# Mutating a minibinder against a PAAR domain-containing protein

The target is a PAAR domain-containing protein from Yersiniaceae.

Target sequence: MAMGYFLRVGDKTTCGGEILSGDPTFTWNGVPTARDGDAVSCGKHSGRYQICGGIQDIWDEGKMLAGTLDSISSCPCRATFINSIFDSSGKIKRCIRLESSGNQ

Starting binder: QSKLELIVKKAKKFLIELAEVSEDEISDEDIEKAAKEVLEKNPDLNERSKIVKTMGKVLNLLGGNYNIPAYNAFMQQ

A model of the two together, with the target as the first chain:
Amino acid sequence: MAMGYFLRVGDKTTCGGEILSGDPTFTWNGVPTARDGDAVSCGKHSGRYQICGGIQDIWDEGKMLAGTLDSISSCPCRATFINSIFDSSGKIKRCIRLESSGNQ
Amino acid sequence: QSKLELIVKKAKKFLIELAEVSEDEISDEDIEKAAKEVLEKNPDLNERSKIVKTMGKVLNLLGGNYNIPAYNAFMQQ
Repeated sequence: MAMGYFLRVGDKTTCGGEILSGDPTFTWNGVPTARDGDAVSCGKHSGRYQICGGIQDIWDEGKMLAGTLDSISSCPCRATFINSIFDSSGKIKRCIRLESSGNQ
Repeated sequence: QSKLELIVKKAKKFLIELAEVSEDEISDEDIEKAAKEVLEKNPDLNERSKIVKTMGKVLNLLGGNYNIPAYNAFMQQ
């Protein structure tokens, strides 16, 4: 079964574009969430495109939240999105500092 | 209030089990405060959306980079 993830401003598309706008009043780890209709760029074509489609039954300010299984870009590539929510920037296996101890 | 209690219970479950927040890092009071705010500002929002927004508010309150569960988890209940 495929897993769906929420999307945020800055998340990339499969064509090298990225999400440009979202809801600044609803964030995931401080980054605005993206919704159906929010702006997205394309990595292969100039111009500003839109997120098309959202997660059924999950709403924010009158728009469905965007999701990796439910959203595509309106760009000519018809790209899908790559989530960063499970990106552990800050929690990735921290190399706990500890290298100072040199464990085996 | 039974609506509030349900939202708090489900949001807490998702925070601990799926976002992997330690029970030490969050109190029921913090979750309840977030849920009350969501309920007040979003009276017509459906239950699932209220739970998702409550969880997001609590995660932002913690200020860390926590994993956000796949939205499949919210669709199965």

All structures and binding effects described here are computed predictions, not experimental measurements.

## Asn65Ser/Asn72Ala

With Asn65Ser/Asn72Ala, the binder is expected to bind less tightly than the starting design, which remains the reference. In binder helix 4, Asn72 hydrogen-bonds to the backbone of target Ala2 and Gly4 and rests against Met3; alanine loses these contacts, and the pose shifts. Binder loop position 65 only grazes the target in either form, so Ala72 is the likelier cause, though it is not tested alone.

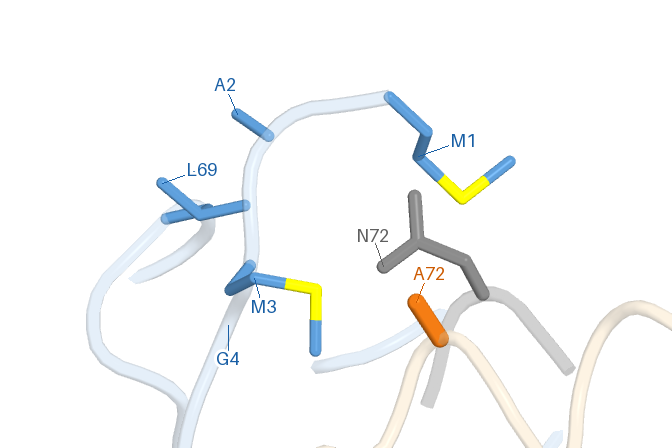
Asn72Ala near target Ala2, Met3 and Gly4, with the old side chain gray, the new one orange and target residues blue. In every panel, a dashed line is a polar contact in that particular model; only those that persist from model to model count as bonds in the text.

## Arg48Tyr/Val52Leu

Between Arg48Tyr/Val52Leu and the reference, predicted binding favors the reference. Both mutations lie in binder helix 3. Tyrosine keeps arginine's contact with target Ile58 but lacks the charge for its salt bridge to Asp57, while leucine loses valine's contact with target Phe6. Either loss could matter.

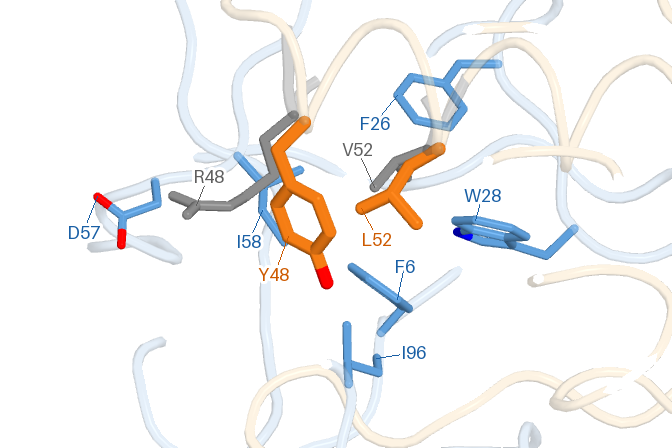
Arg48Tyr/Val52Leu near target Phe6, Trp28, Asp57 and Ile58, with the old binder laid onto the new pose.

## Asn65Gln

Mutant Asn65Gln shows essentially no change in predicted affinity. The longer loop side chain reaches target Ile92, while binder Tyr71 loses a hydrogen bond to the backbone of target Asp70. The exchange brings no net benefit, and the reference stays.

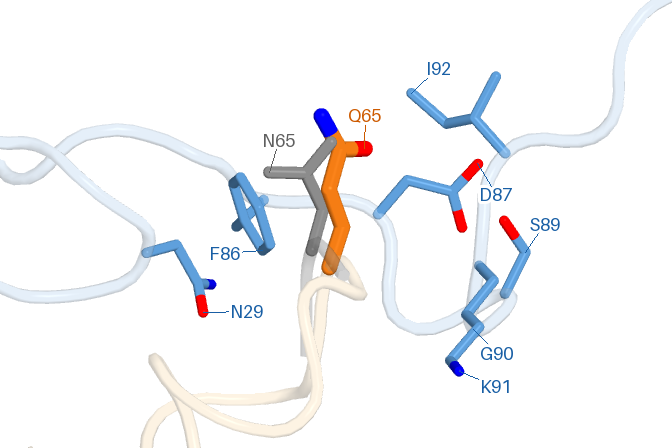
Asn65Gln near target Asn29, Gly90 and Ile92.

## Ser49Tyr

With Ser49Tyr, the binder is expected to bind far less tightly. From helix 3, serine hydrogen-bonds to the backbone of target Asp57 and Trp59. The mutant cannot be placed reliably on the target, so its contacts are unknown; plausibly, an aromatic ring does not fit where a small hydroxyl approaches the backbone so closely.

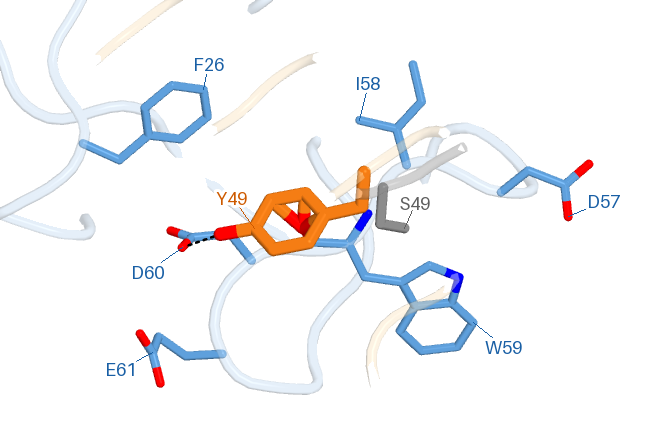
Ser49Tyr near target Asp57, Ile58 and Trp59.

## Asn46Ser/Asn72Ala

Against Asn46Ser/Asn72Ala, the reference has the advantage in modelled binding. In the binder loop, Ser46 preserves asparagine's hydrogen bonds to target Asp57, whereas binder Ala72 again gives up the bonds to the target backbone. Two weaker mutants now share Asn72Ala, which strengthens the suspicion without proving it.

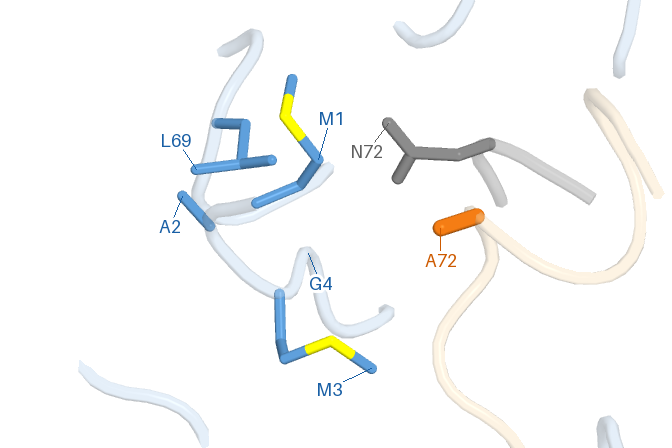
Asn72Ala near target Ala2, Met3 and Gly4.

## Val52Trp

Mutant Val52Trp shows a loss in computed affinity. Tryptophan keeps valine's contacts with target Phe6, Trp28 and Ile58 and adds Phe26 and Leu65. However, binder Ser49 loses its bond to the backbone of target Asp57, and binder Phe74 trades target Phe6 for Ile58. The bulky ring seems to disturb its neighbors more than the extra packing repays.

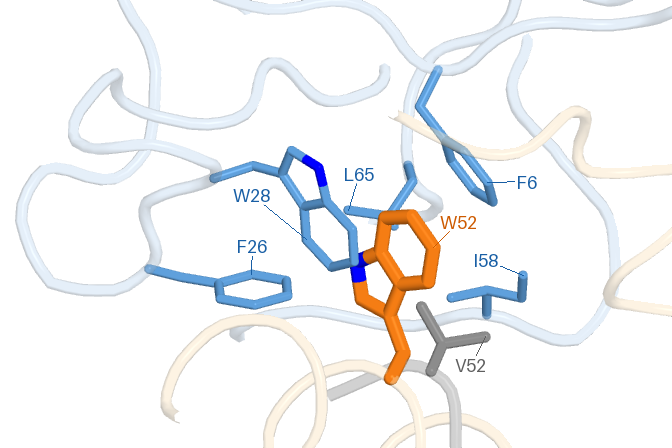
Val52Trp among target Phe6, Phe26, Trp28, Ile58 and Leu65.

## Lys50Leu

With Lys50Leu, the binder is expected to bind more tightly, and this mutant becomes the reference. Neither residue at this helix 3 position makes lasting contact with the target. Elsewhere, binder Arg48 gains packing against target Asp57, while binder Leu45, Asn46 and Tyr71 lose interactions. The contacts do not explain the gain.

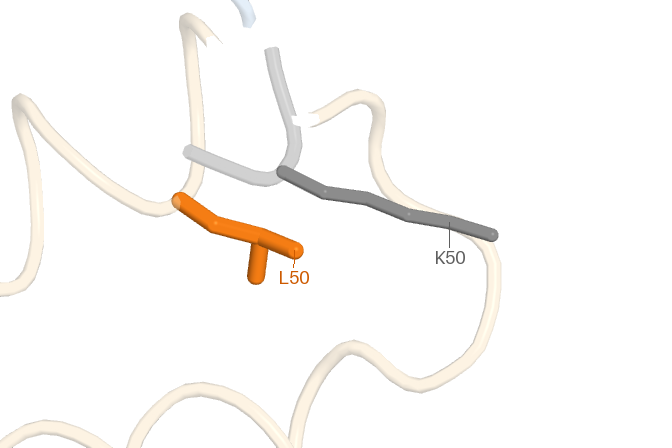
Lys50Leu, with no target residue close enough to be drawn.

## Leu45Phe

Between Leu45Phe and the reference, the predicted binding advantage goes to the reference. This loop leucine now only brushes target Trp59. Phenylalanine packs against that ring, but binder Ile68 loses contact with target Phe86. A fuller local contact need not improve the whole interface.

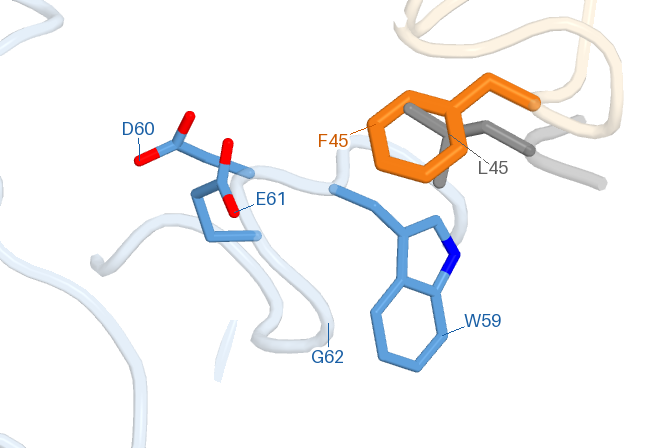
Leu45Phe near target Trp59 and Asp60.

## Asn67Leu

Mutant Asn67Leu leaves modelled affinity about unchanged. The loop asparagine skims target Phe86, whereas leucine lies against target Asp87 and Ser88. Binder Ile68 exchanges its packing against target Phe86 for a backbone-to-backbone hydrogen bond, without evident profit.

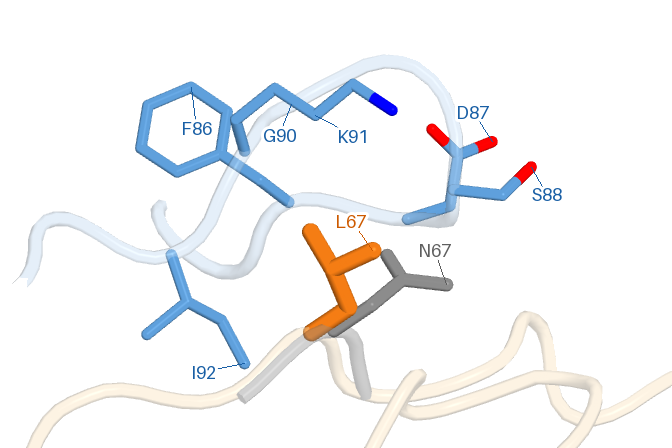
Asn67Leu near target Phe86, Asp87 and Ser88.

## Asn72Ser

With Asn72Ser, the binder is expected to bind about as tightly as the reference. Serine loses the bond to target Ala2 but keeps both the Met3 contact and the hydrogen bond to the Gly4 backbone. A small polar side chain apparently does enough of asparagine's work.

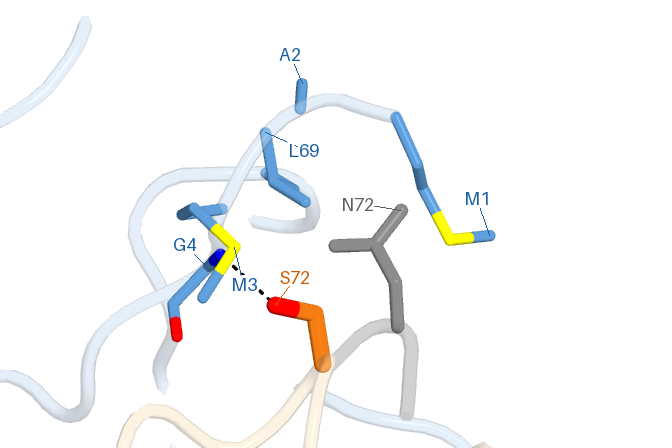
Asn72Ser near target Ala2, Met3 and Gly4.

## Asn72Phe

Set against Asn72Phe, the reference comes out ahead in predicted binding. Phenylalanine touches target Met1 and Met3, but its ring cannot replace the hydrogen bonds, and the pose shifts. Together with the serine and alanine mutants, this suggests that the target's backbone here needs a polar partner.

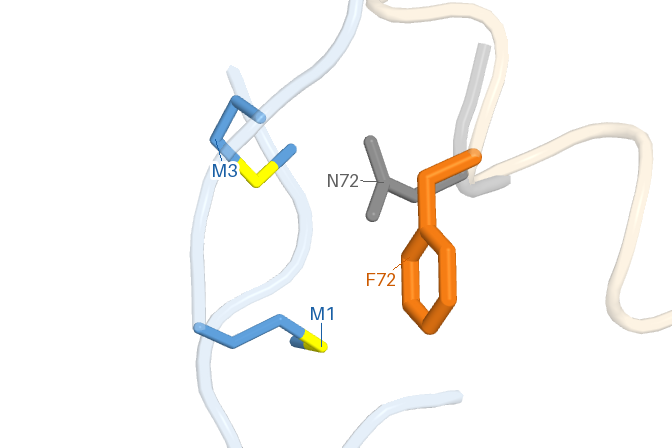
Asn72Phe near target Met1 and Met3, with the old binder laid onto the new pose.

## Asn67Trp

Mutant Asn67Trp shows no clear change in computed affinity. Despite its size, tryptophan merely swaps a glancing contact with target Phe86 for one with Asp87. Bulk alone seems to offer little in this binder loop.

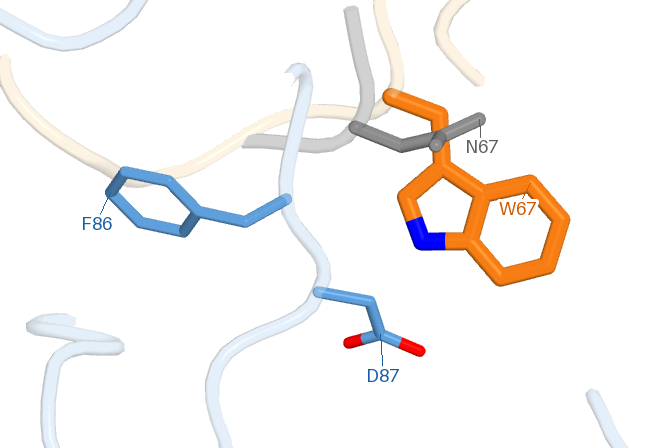
Asn67Trp near target Phe86 and Asp87.

## Asn67Pro/Ala70Pro

With Asn67Pro/Ala70Pro, tighter binding is expected, and both loop mutations join Lys50Leu in the reference. In a shifted pose, binder Pro67 meets target Asp87, and binder Pro70 retains alanine's contacts with target Met3 and Tyr5. Binder Ile68 trades packing against target Phe86 for a backbone hydrogen bond. Asn67Leu produces that bond without a gain, so the benefit may instead come from proline restricting the loop's motion.

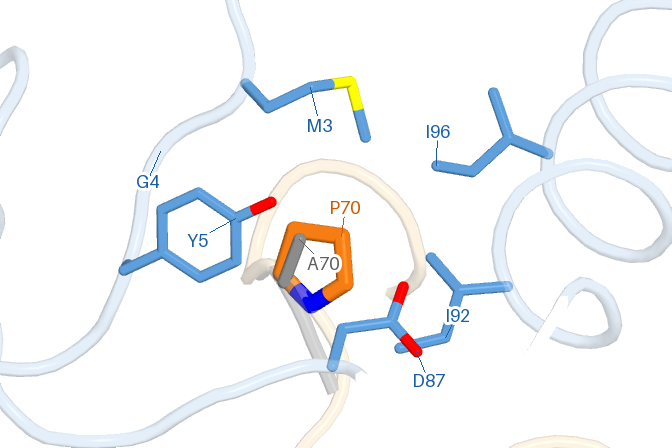
Ala70Pro near target Met3, Tyr5 and Asp87, with the old binder laid onto the new pose.

## Lys53Leu/Asn60Leu

Lys53Leu/Asn60Leu and the reference roughly tie in predicted binding. In binder helix 3, Leu53 loses the salt bridge to target Asp60 but packs against it and Phe26. Binder Leu60 loses the hydrogen bond to target Thr27. These polar contacts may be dispensable, or offset by new packing, including binder Leu45 against target Trp59.

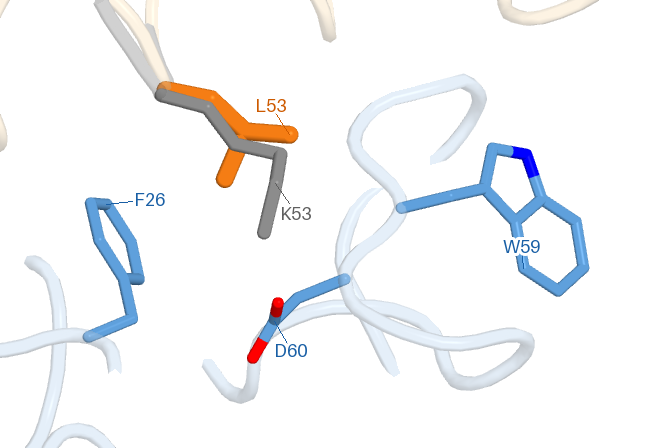
Lys53Leu near target Phe26, Trp59 and Asp60.

## Glu20Thr/Ile68Lys

Mutant Glu20Thr/Ile68Lys suffers a large loss in predicted affinity. Binder Ile68 reaches from its loop into the hydrophobic patch of target Phe6, Trp28 and Ile85. Lysine finds new hydrogen bonds in a shifted pose, but loses the backbone bond to target Phe86 and brings positive charge near target Arg8. This mismatch probably dominates, although the other loop mutation also removes binder Glu20's contacts with target Ser89.

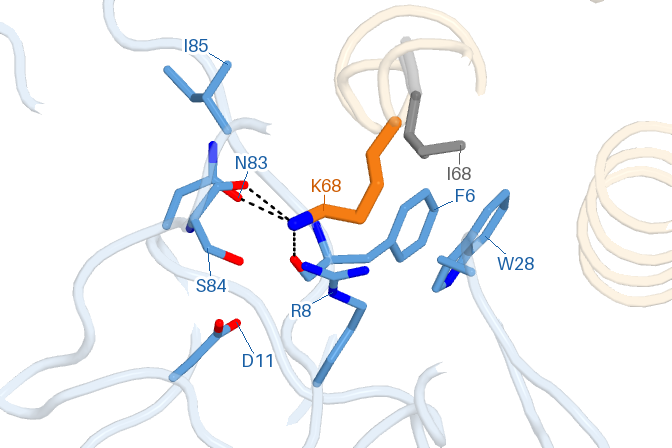
Ile68Lys among target Phe6, Arg8, Trp28, Asn83 and Ile85.

## Pro67Asn

With Pro67Asn, the binder is expected to bind less tightly. Asparagine keeps the contact with target Asp87 and hydrogen-bonds to the backbone there and at Ser88. Yet binder Ile68 loses its bond to target Phe86, and binder Leu59 leaves target Trp28. This reversal isolates a contribution from binder Pro67, perhaps through loop shape; Pro70's own share remains unknown.

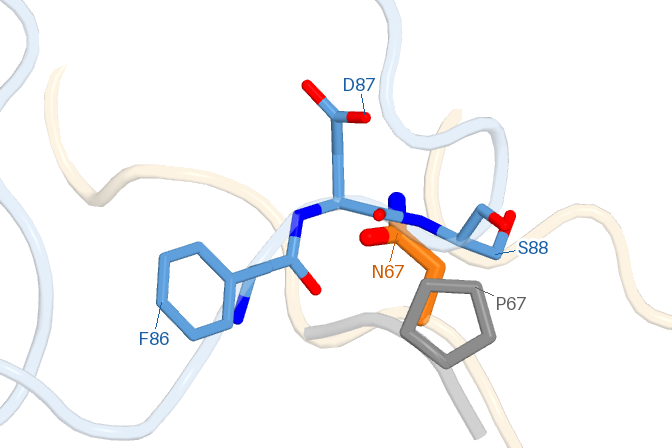
Pro67Asn near target Phe86, Asp87 and Ser88.

## Val52Ala

Between Val52Ala and the reference, modelled binding favors the mutant, which is carried forward. Alanine scarcely reaches target Trp28 and Ile58, where valine packs. Although binder Arg48 and Met75 lose some packing, binder Ser49 settles against target Trp59 and binder Phe74 against target Ile58. A smaller residue may let its neighbors seat better, consistent with the weaker leucine and tryptophan mutants.

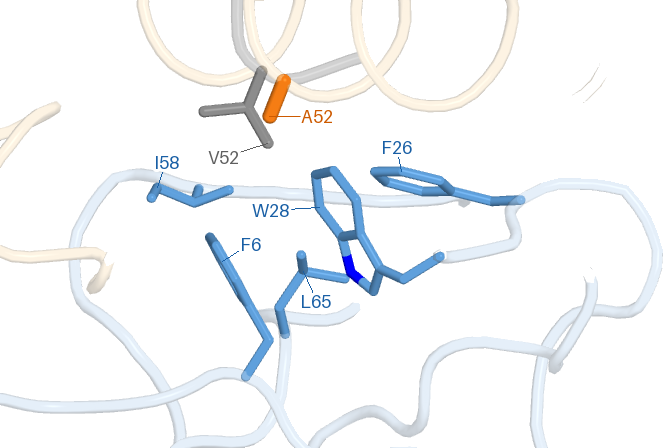
Val52Ala near target Phe26, Trp28 and Ile58.

## What the predictions favor

The best design carries Lys50Leu/Val52Ala/Asn67Pro/Ala70Pro. It is predicted to bind far better than the starting design, with a confidently modelled interface.

Final binder: QSKLELIVKKAKKFLIELAEVSEDEISDEDIEKAAKEVLEKNPDLNERSLIAKTMGKVLNLLGGNYPIPPYNAFMQQ

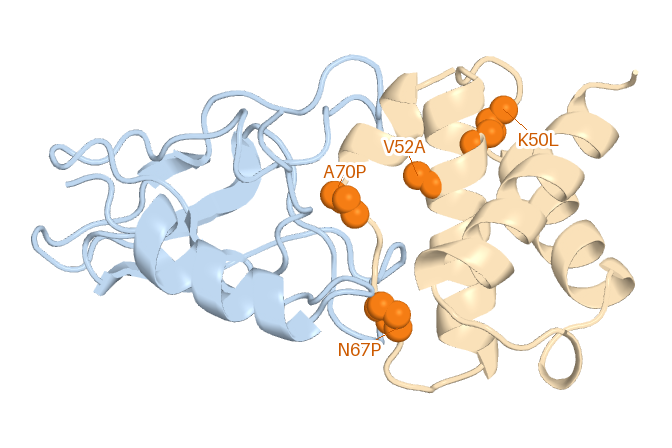
The final complex, with the target pale blue, the binder pale orange and side chains that differ from the start as orange spheres.

The predictions favor covering the target's hydrophobic loop residues, notably Phe6, Trp28, Ile58 and Ile85, with binder Leu59, Ile68, Tyr71, Phe74 and Met75. Of these binder positions, only 68 is probed by mutation. Around them, compact polar side chains at binder positions 46, 49 and 72 bond to the target backbone, and binder Arg48 pairs with target Asp57.

In the binder, the preferred choices are serine at 49, alanine at 52, proline at 67 (alongside Pro70), and asparagine or serine at 72. Leucine at 50 helps for reasons that remain unclear. The predictions argue against aromatic replacements at 45, 49, 52 and 72, and probably against positive charge at 68 or the loss of hydrogen bonding at 72.